Side-chain replacements in a minibinder against an Enterococcus integron-associated protein

A helix-borne tryptophan is the most distinctive residue of the site examined here, which also includes other aromatic residues, prolines and acidic side chains. The target is an integron-associated effector binding protein domain-containing protein from Enterococcus, possibly a single domain of it, and the binder is a helical minibinder of 74 residues. All structures and binding effects are computed predictions, and none is measured.

Target sequence: MTIQLTEKTIKGKKIRTNNARLDEIIALWSNVPGMDLEGEFFAVYSNYESNFKGDYDLLIGNEQGVFLDQSVIYAGTYEEIPVAVSSPEGVGEAWQKIWQDKDLESRRTYLSDVEHYKKDGTITIYLSV

Starting binder sequence: MTNKEIVEAMAKDRSVLSEVFEQADRMPLEDAKEFLIGLAKEAQADPEKESLFMLLLQSPKAFYYFRKLRRKRQ

Folding the sequences together gives this model.
Amino acid sequence: MTIQLTEKTIKGKKIRTNNARLDEIIALWSNVPGMDLEGEFFAVYSNYESNFKGDYDLLIGNEQGVFLDQSVIYAGTYEEIPVAVSSPEGVGEAWQKIWQDKDLESRRTYLSDVEHYKKDGTITIYLSV
Amino acid sequence: MTNKEIVEAMAKDRSVLSEVFEQADRMPLEDAKEFLIGLAKEAQADPEKESLFMLLLQSPKAFYYFRKLRRKRQ
């Protein structure tokens, strides 16, 4: 189901990585307990070299942070994908379904993609389309 | 249990993934990091387990968030 998002600037910790560099991704995420992210926070995927198989920027942060790095969630149309179970397994399963969906892949624009960790403990993935 | 044995078990029964995260949650944070990286690298080394590797790539990233949330409730 699609939704319109307004532009947001997210301040956080940012790396340039890809899906084969698991240690870099896990290391970035290991910062979350110490980042003091009150309320909601975001993981922002942007600056894609190509698609999910290439290099991209990954940033974890929020709008209010005092972090040096930033990324933009661009205004536009997004595919809204709620994570069915708020758990690590649920996030992984949601991404597996995204990657298996060829019709969705044909619509993805790779401008900015978001994992939104909400105040109520639920997670929603937004994919620019 | 070795990383290879755990990865083979996960390939046969996806519910093992939940047990892996429960075990990681009982470890000190740095040990949990090494444990999860080791499992993902084991899966990455086997081309027949590409979908499991991709699952292991995405699931551990949320683990740290949920671990923080669980400890905050104490």
């Amino acid at each position: 189901m699609t939704i319109q998002l307004t532009e947001k600037t997210i301040k956080g910790k940012k790396i340039r990585t890809n899906n084969a560099r698991l240690d870099e991704i896990i290391a970035l995420w290991s910062n979350v307990p110490g980042m003091d992210l009150e309320g909601e926070f975001f993981a922002v995927y942007s600056n894609y070299e190509s698609n999910f198989k290439g290099d991209y920027d990954l940033l974890i942060g929020n709008e209010q942070g005092v972090f040096l790095d930033q990324s933009v969630i661009y205004a536009g149309t997004y595919e809204e994908i709620p994570v069915a179970v708020s758990s690590p397994e649920g996030v992984g399963e949601a991404w597996q379904k995204i990657w298996q969906d060829k019709d969705l892949e044909s619509r993805r624009t790779y401008l900015s993609d978001v994992e939104h960790y909400k105040k109520d403990g639920t997670i929603t993935i937004y994919l620019s389309v | 249990m070795t990383n290879k044995e755990i990865v083979e078990a996960m390939a046969k029964d996806r519910s093992v993934l939940s047990e892996v995260f429960e075990q990681a949650d009982r470890m000190p944070l740095e040990d949990a990091k090494e444990f999860l990286i080791g499992l993902a690298k084991e899966a990455q080394a086997d081309p027949e387990k590409e979908s499991l590797f991709m699952l292991l790539l995405q699931s551990p990233k949320a683990f740290y968030y949920f671990r923080k949330l669980r400890r905050k409730r104490q």

Each round modifies the parent sequence, meaning the best design so far, and is compared with it. The starting design has no reliably predicted placement on the target.

Round 1 replaces I to L at position 37, in the binder's third helix, and Q to Y at position 58, in the fourth. When introduced together, these have essentially no effect on predicted binding. Neither design docks reliably, so no contacts can be compared, and the parent sequence stays.

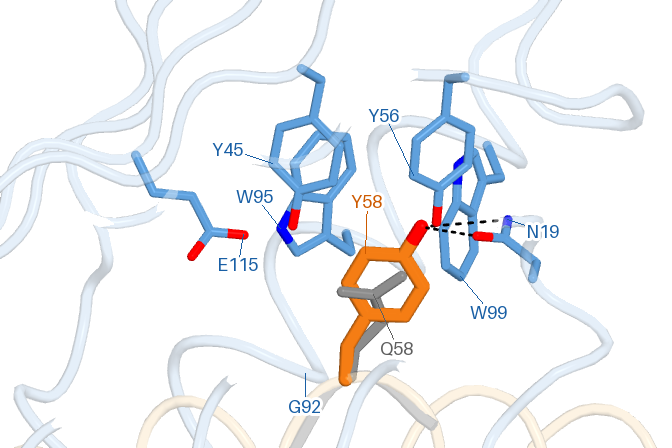
Q to Y at position 58 with target W95, W99 and E115; close-ups show the old side chain in gray, the new one in orange and target residues in blue. In every panel, a dashed line is a polar contact in that particular model; only those that persist from model to model count as bonds in the text.

Round 2 assesses R to L at position 14 and L to I at position 17, both in the second helix, and predicted binding is on par with the parent sequence. Removing a charge and reshaping a hydrophobic side chain leave the placement unresolved, and neither replacement is kept.

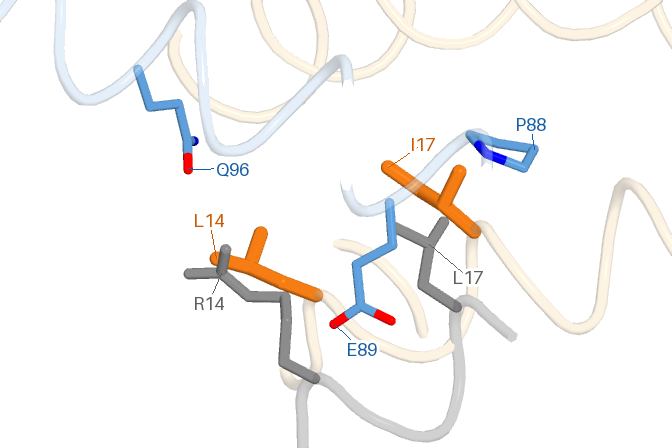
R to L at position 14 and L to I at position 17, with target P88, E89 and Q96.

Round 3 combines L to Y at position 55 with Q to E at position 58, both in the fourth helix. Predicted affinity increases, and a defined complex emerges. Binder Y55 lies against target G92, E93 and Q96, where the absence of a side chain on glycine plausibly leaves room for a flat ring. Binder E58 rests against target W95 and W99, although it also approaches the like charge of target E115. The contributions cannot be separated, and both replacements are carried forward.

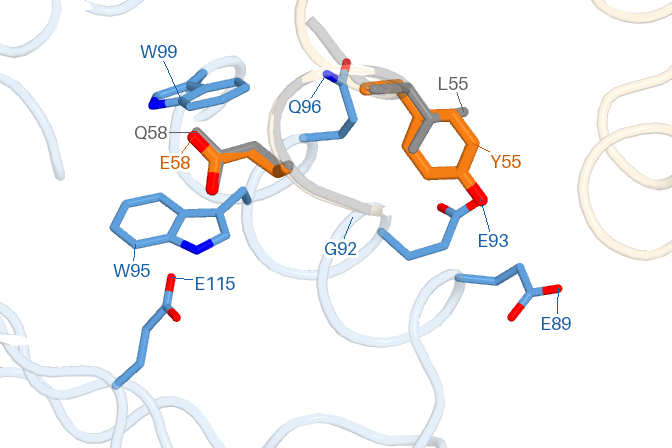
L to Y at position 55 and Q to E at position 58, with target G92, E93, W95, Q96, W99 and E115.

In round 4, the binder with Y to K at position 55 should bind less avidly than the parent sequence. The tyrosine's contacts with target G92, E93 and Q96 give way to an uncertain placement. Since the earlier leucine also came without a defined complex, this surface may favor a broad ring over a flexible chain, even one charged oppositely to E93. Tyrosine stays.

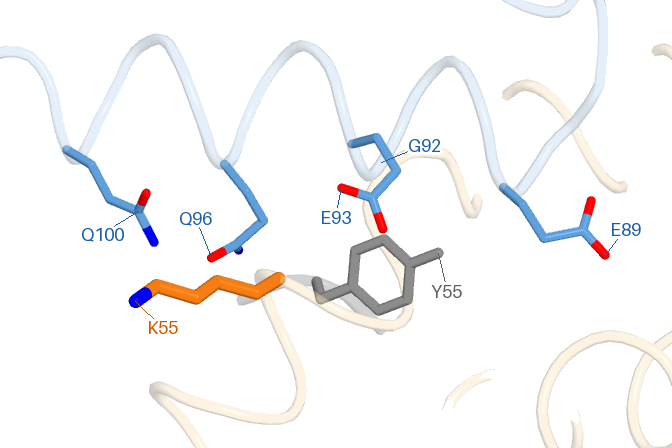
Y to K at position 55, laid onto the earlier design's pose, with target G92, E93 and Q96.

Round 5 introduces K to N at position 41, in the third helix, and K to I at position 68, in the fourth, which together impair predicted binding. In the parent sequence, binder K41 only grazes target L22, while binder K68 contacts target P33 and hydrogen bonds to its backbone. The variant has no dependable placement, so the loss cannot be traced to either replacement, and both are dropped.

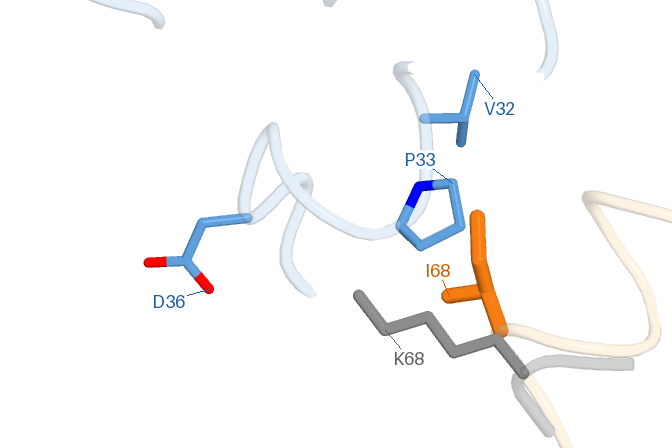
K to I at position 68, with target V32, P33 and D36.

Round 6 tests K to E at position 68 alone, and modelled binding is weaker than that of the parent sequence. The complex again becomes uncertain. Glutamate cannot donate the lysine's hydrogen bond to the target P33 backbone, and its negative charge may be unwelcome near target D36. The parent sequence is retained.

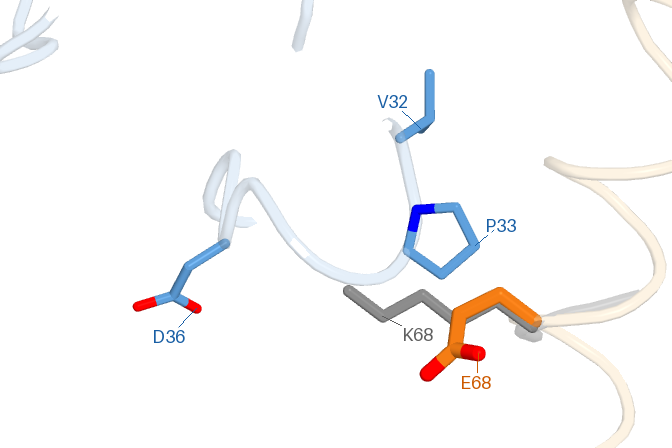
K to E at position 68, with target V32, P33 and D36.

In round 7, with A to N at position 62, predicted affinity decreases. The alanine, in the binder's fourth helix, fits against target P88 and V91, whereas the asparagine variant cannot be placed with confidence. A larger, polar amide probably suits this close nonpolar contact poorly, and alanine stays.

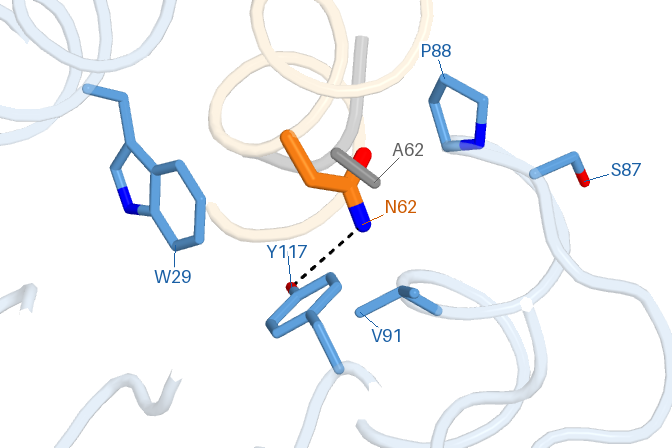
A to N at position 62, with target W29, P88 and V91.

Round 8 alters the fourth helix with F to Y at position 53, P to I at position 60 and L to R at position 69. This binder should bind more avidly than the parent sequence. Binder F53 only brushes target N19 and L22, but Y53 packs against L22 and hydrogen bonds to the N19 backbone. Binder I60 keeps the proline's contact with target I26 and may make the helix more regular. Binder R69 reaches target G121, where leucine had no lasting contact.

Elsewhere, binder R14 gains a hydrogen bond to target Q96, and binder K41 settles against target L22 and forms a salt bridge with D23. Binder I37 and L57 lose contact with target D23 and L22, respectively. No single replacement can be credited, and all three are kept.

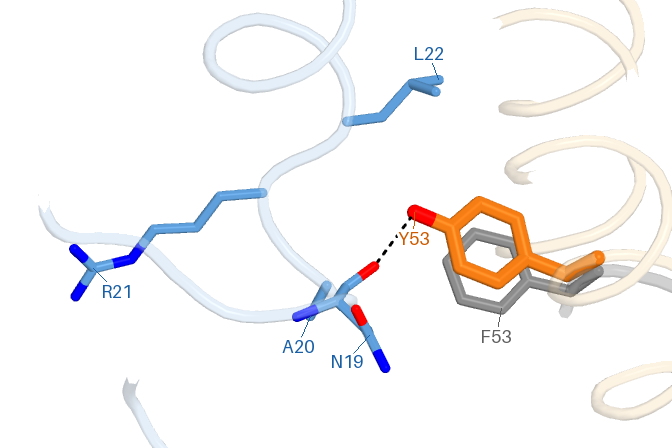
F to Y at position 53, with target N19, A20 and L22.

Round 9 introduces L to I at position 57, in the fourth helix, and this impairs predicted binding. The leucine contacts target N19 and I25, whereas isoleucine meets target L22 instead, and binder K41 loses its own contact with L22. Branching closer to the backbone appears to redirect the side chain and disturb neighboring packing. Leucine is retained.

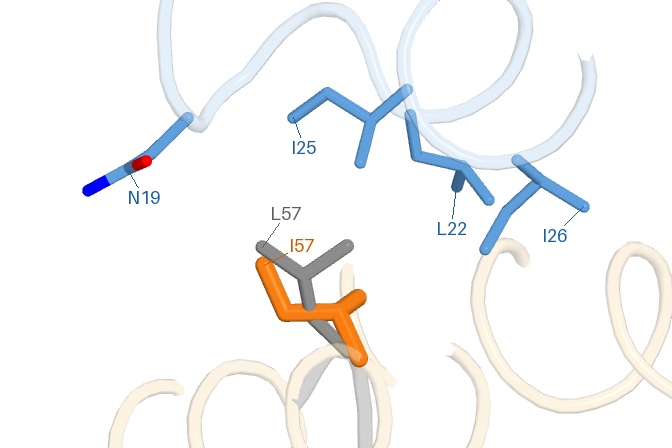
L to I at position 57, with target N19, L22 and I25.

Round 10 assesses R to Q at position 69, and computed binding is about level with the parent sequence. Glutamine does not sustain the arginine's contact with target G121, which suggests that this contact contributes little. Arginine remains.

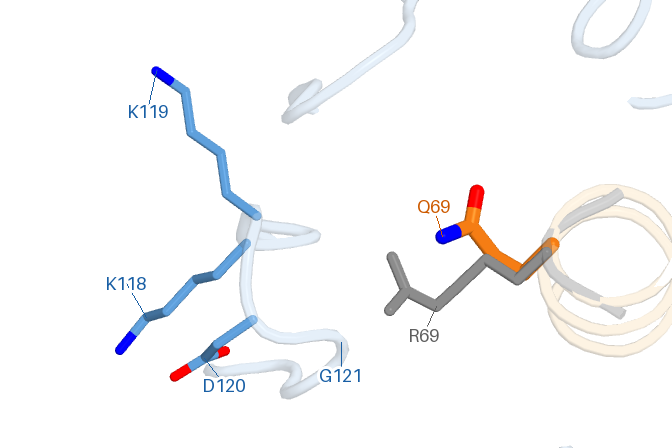
R to Q at position 69, with target K119, D120 and G121.

Round 11 combines S to L at position 59, K to F at position 61 and K to Y at position 68, all in the fourth helix. Predicted affinity decreases sharply, and the placement becomes unreliable. In the parent sequence, binder S59 touches target P88 and hydrogen bonds to its backbone. Binder K61 lies along target I25 and W29, hydrogen bonds to Y45 and forms a salt bridge with E115. Binder K68 contacts target P33 and bonds to the V32 backbone. Bulkier, more hydrophobic side chains are unlikely to reproduce this polar network, although the individual costs are unknown. None is kept.

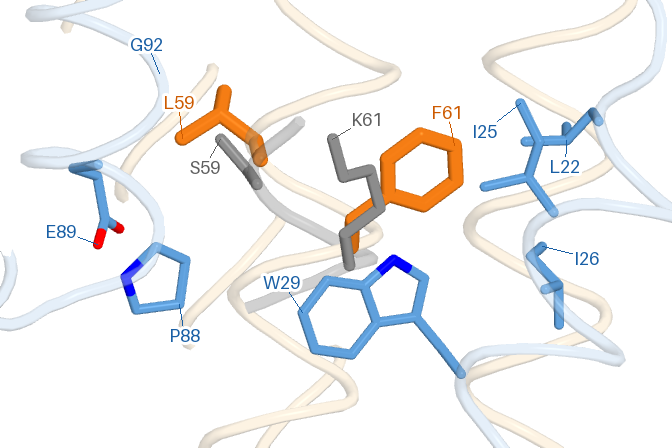
S to L at position 59 and K to F at position 61, with target I25, W29 and P88.

In round 12, the binder with R to K at position 14 and L to Y at position 57 should bind less avidly than the parent sequence. Binder K14 preserves the hydrogen bond to target Q96. Binder Y57 keeps the contacts with target N19 and I25 and adds L22, but binder A40 and K41 lose L22, and the K41 salt bridge to target D23 disappears. As with isoleucine, position 57 may be intruding on the third helix's packing, though the effect is not isolated here. Both replacements are discarded.

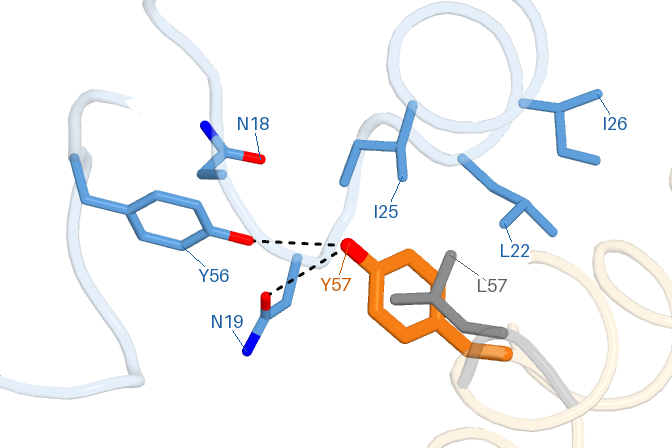
L to Y at position 57, with target N19, L22 and I25.

Round 13 introduces Y to F at position 65, in the fourth helix, and this improves predicted binding. The ring gives up a hydrogen bond to the target K118 backbone, keeps its contacts with target F41, Y117 and I123, and adds G121. Binder L29 also reaches target P33, and binder K68 bonds to the target M35 backbone. This largely hydrophobic pocket apparently accommodates the ring better without a hydroxyl group. Phenylalanine is carried forward.

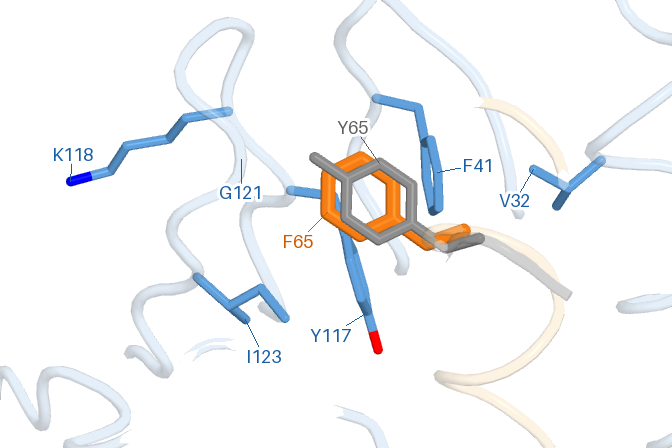
Y to F at position 65, with target F41, Y117, K118, G121 and I123.

Round 14 assesses D to Y at position 25, in the second helix, and modelled binding is stronger than that of the parent sequence. The aspartate has no persistent target contact, and tyrosine only skims target P88, while the contacts just gained by binder L29 and K68 are lost. The contacts do not explain the improvement. Tyrosine is kept.

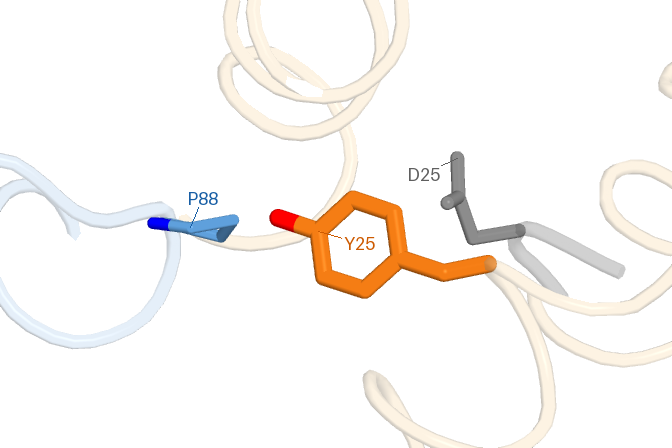
D to Y at position 25, with target P88.

Round 15 pairs R to Y at position 67 with K to A at position 68, and predicted affinity increases. Binder R67 has no stable target contact, but Y67 packs against target P33, a typical pairing of an aromatic ring with proline. Binder A68 maintains the lysine's contact with P33, and binder L29 regains its own. Binder Y53 loses packing with target L22, and binder S59 with target P88. Lysine is thus dispensable at position 68 in this setting, perhaps because a nonpolar cluster now surrounds P33. Both replacements are kept, with the credit undivided.

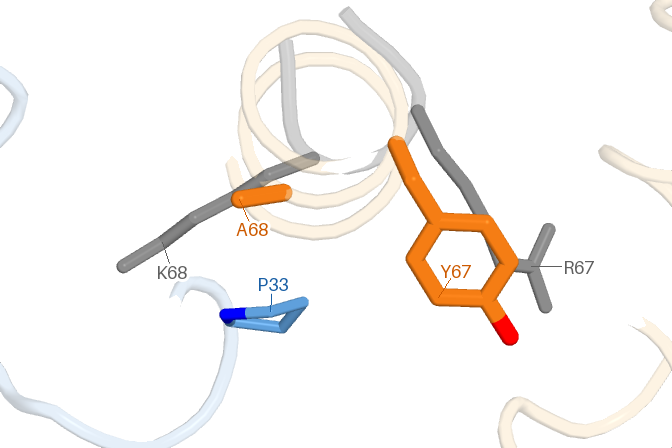
R to Y at position 67 and K to A at position 68, with target P33.

In round 16, the binder with Y to R at position 64 and F to L at position 65 should bind far less avidly than the parent sequence. Binder Y64 covers target I26, W29 and S30, whereas arginine contacts P33 instead. Binder L65 retains target F41 and Y117 but no longer reaches G121 or I123. Binder L29, K33 and K61 lose packing with target P33, I26 and I25, respectively. A new hydrogen bond from binder K33 to target S30, and contacts of binder L57 and S59 with target L22 and P88, evidently do not compensate. Losing the adjacent rings probably leaves the hydrophobic surface underfilled, and neither replacement is kept.

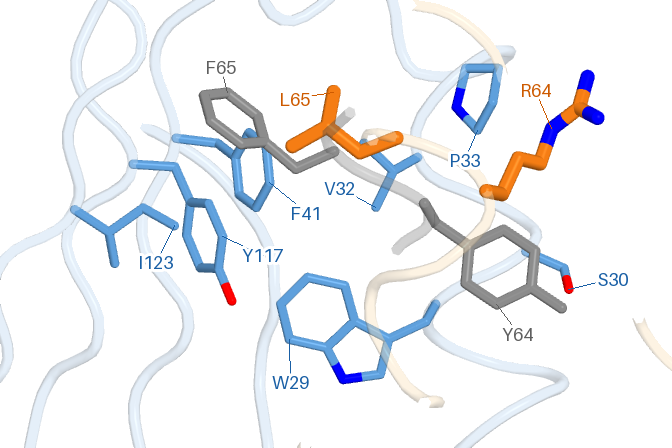
Y to R at position 64 and F to L at position 65, with target W29, S30, P33, F41, Y117 and I123.

The best design is that of round 15, which carries Y25, Y53, Y55, E58, I60, F65, Y67, A68 and R69. It has a confidently modelled interface and is predicted to bind far better than the starting design.

Best binder sequence: MTNKEIVEAMAKDRSVLSEVFEQAYRMPLEDAKEFLIGLAKEAQADPEKESLYMYLLESIKAFYFFYARRRKRQ

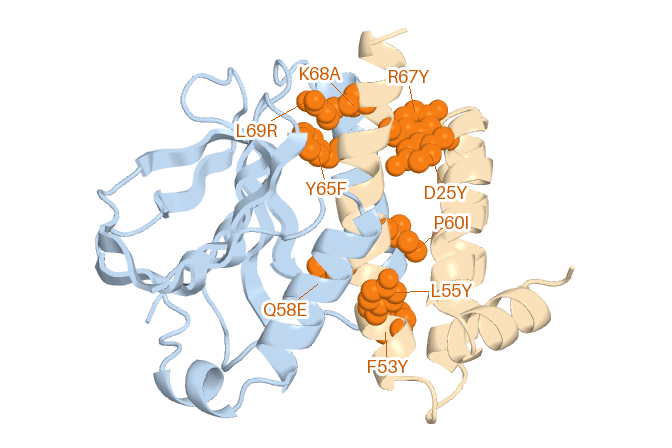
The final complex, with the target in pale blue, the binder in pale orange and side chains that differ from the start as orange spheres.

The predictions favor an interface carried by the binder's fourth helix, with aromatic rings at position 55 against target G92, E93 and Q96, and at position 64 against target I26 and W29. Phenylalanine is preferred to tyrosine at position 65, among target F41, Y117 and I123. Position 62 favors a small nonpolar side chain beside target P88 and V91, and position 57 favors leucine against target N19 and I25. Tyrosine and alanine at positions 67 and 68 together suit target P33.

Polar support comes from binder K61 to target Y45, binder Y53 to the target N19 backbone, binder K41 to target D23 and binder R14 to target Q96, though none of these bonds is tested alone. Position 69 tolerates glutamine. The predictions disfavor lysine at position 55, isoleucine at 57, asparagine at 62 and glutamate at 68. The largest predicted losses come from replacing positions 59, 61 and 68 together with bulky hydrophobic residues, and from removing the rings at positions 64 and 65 together.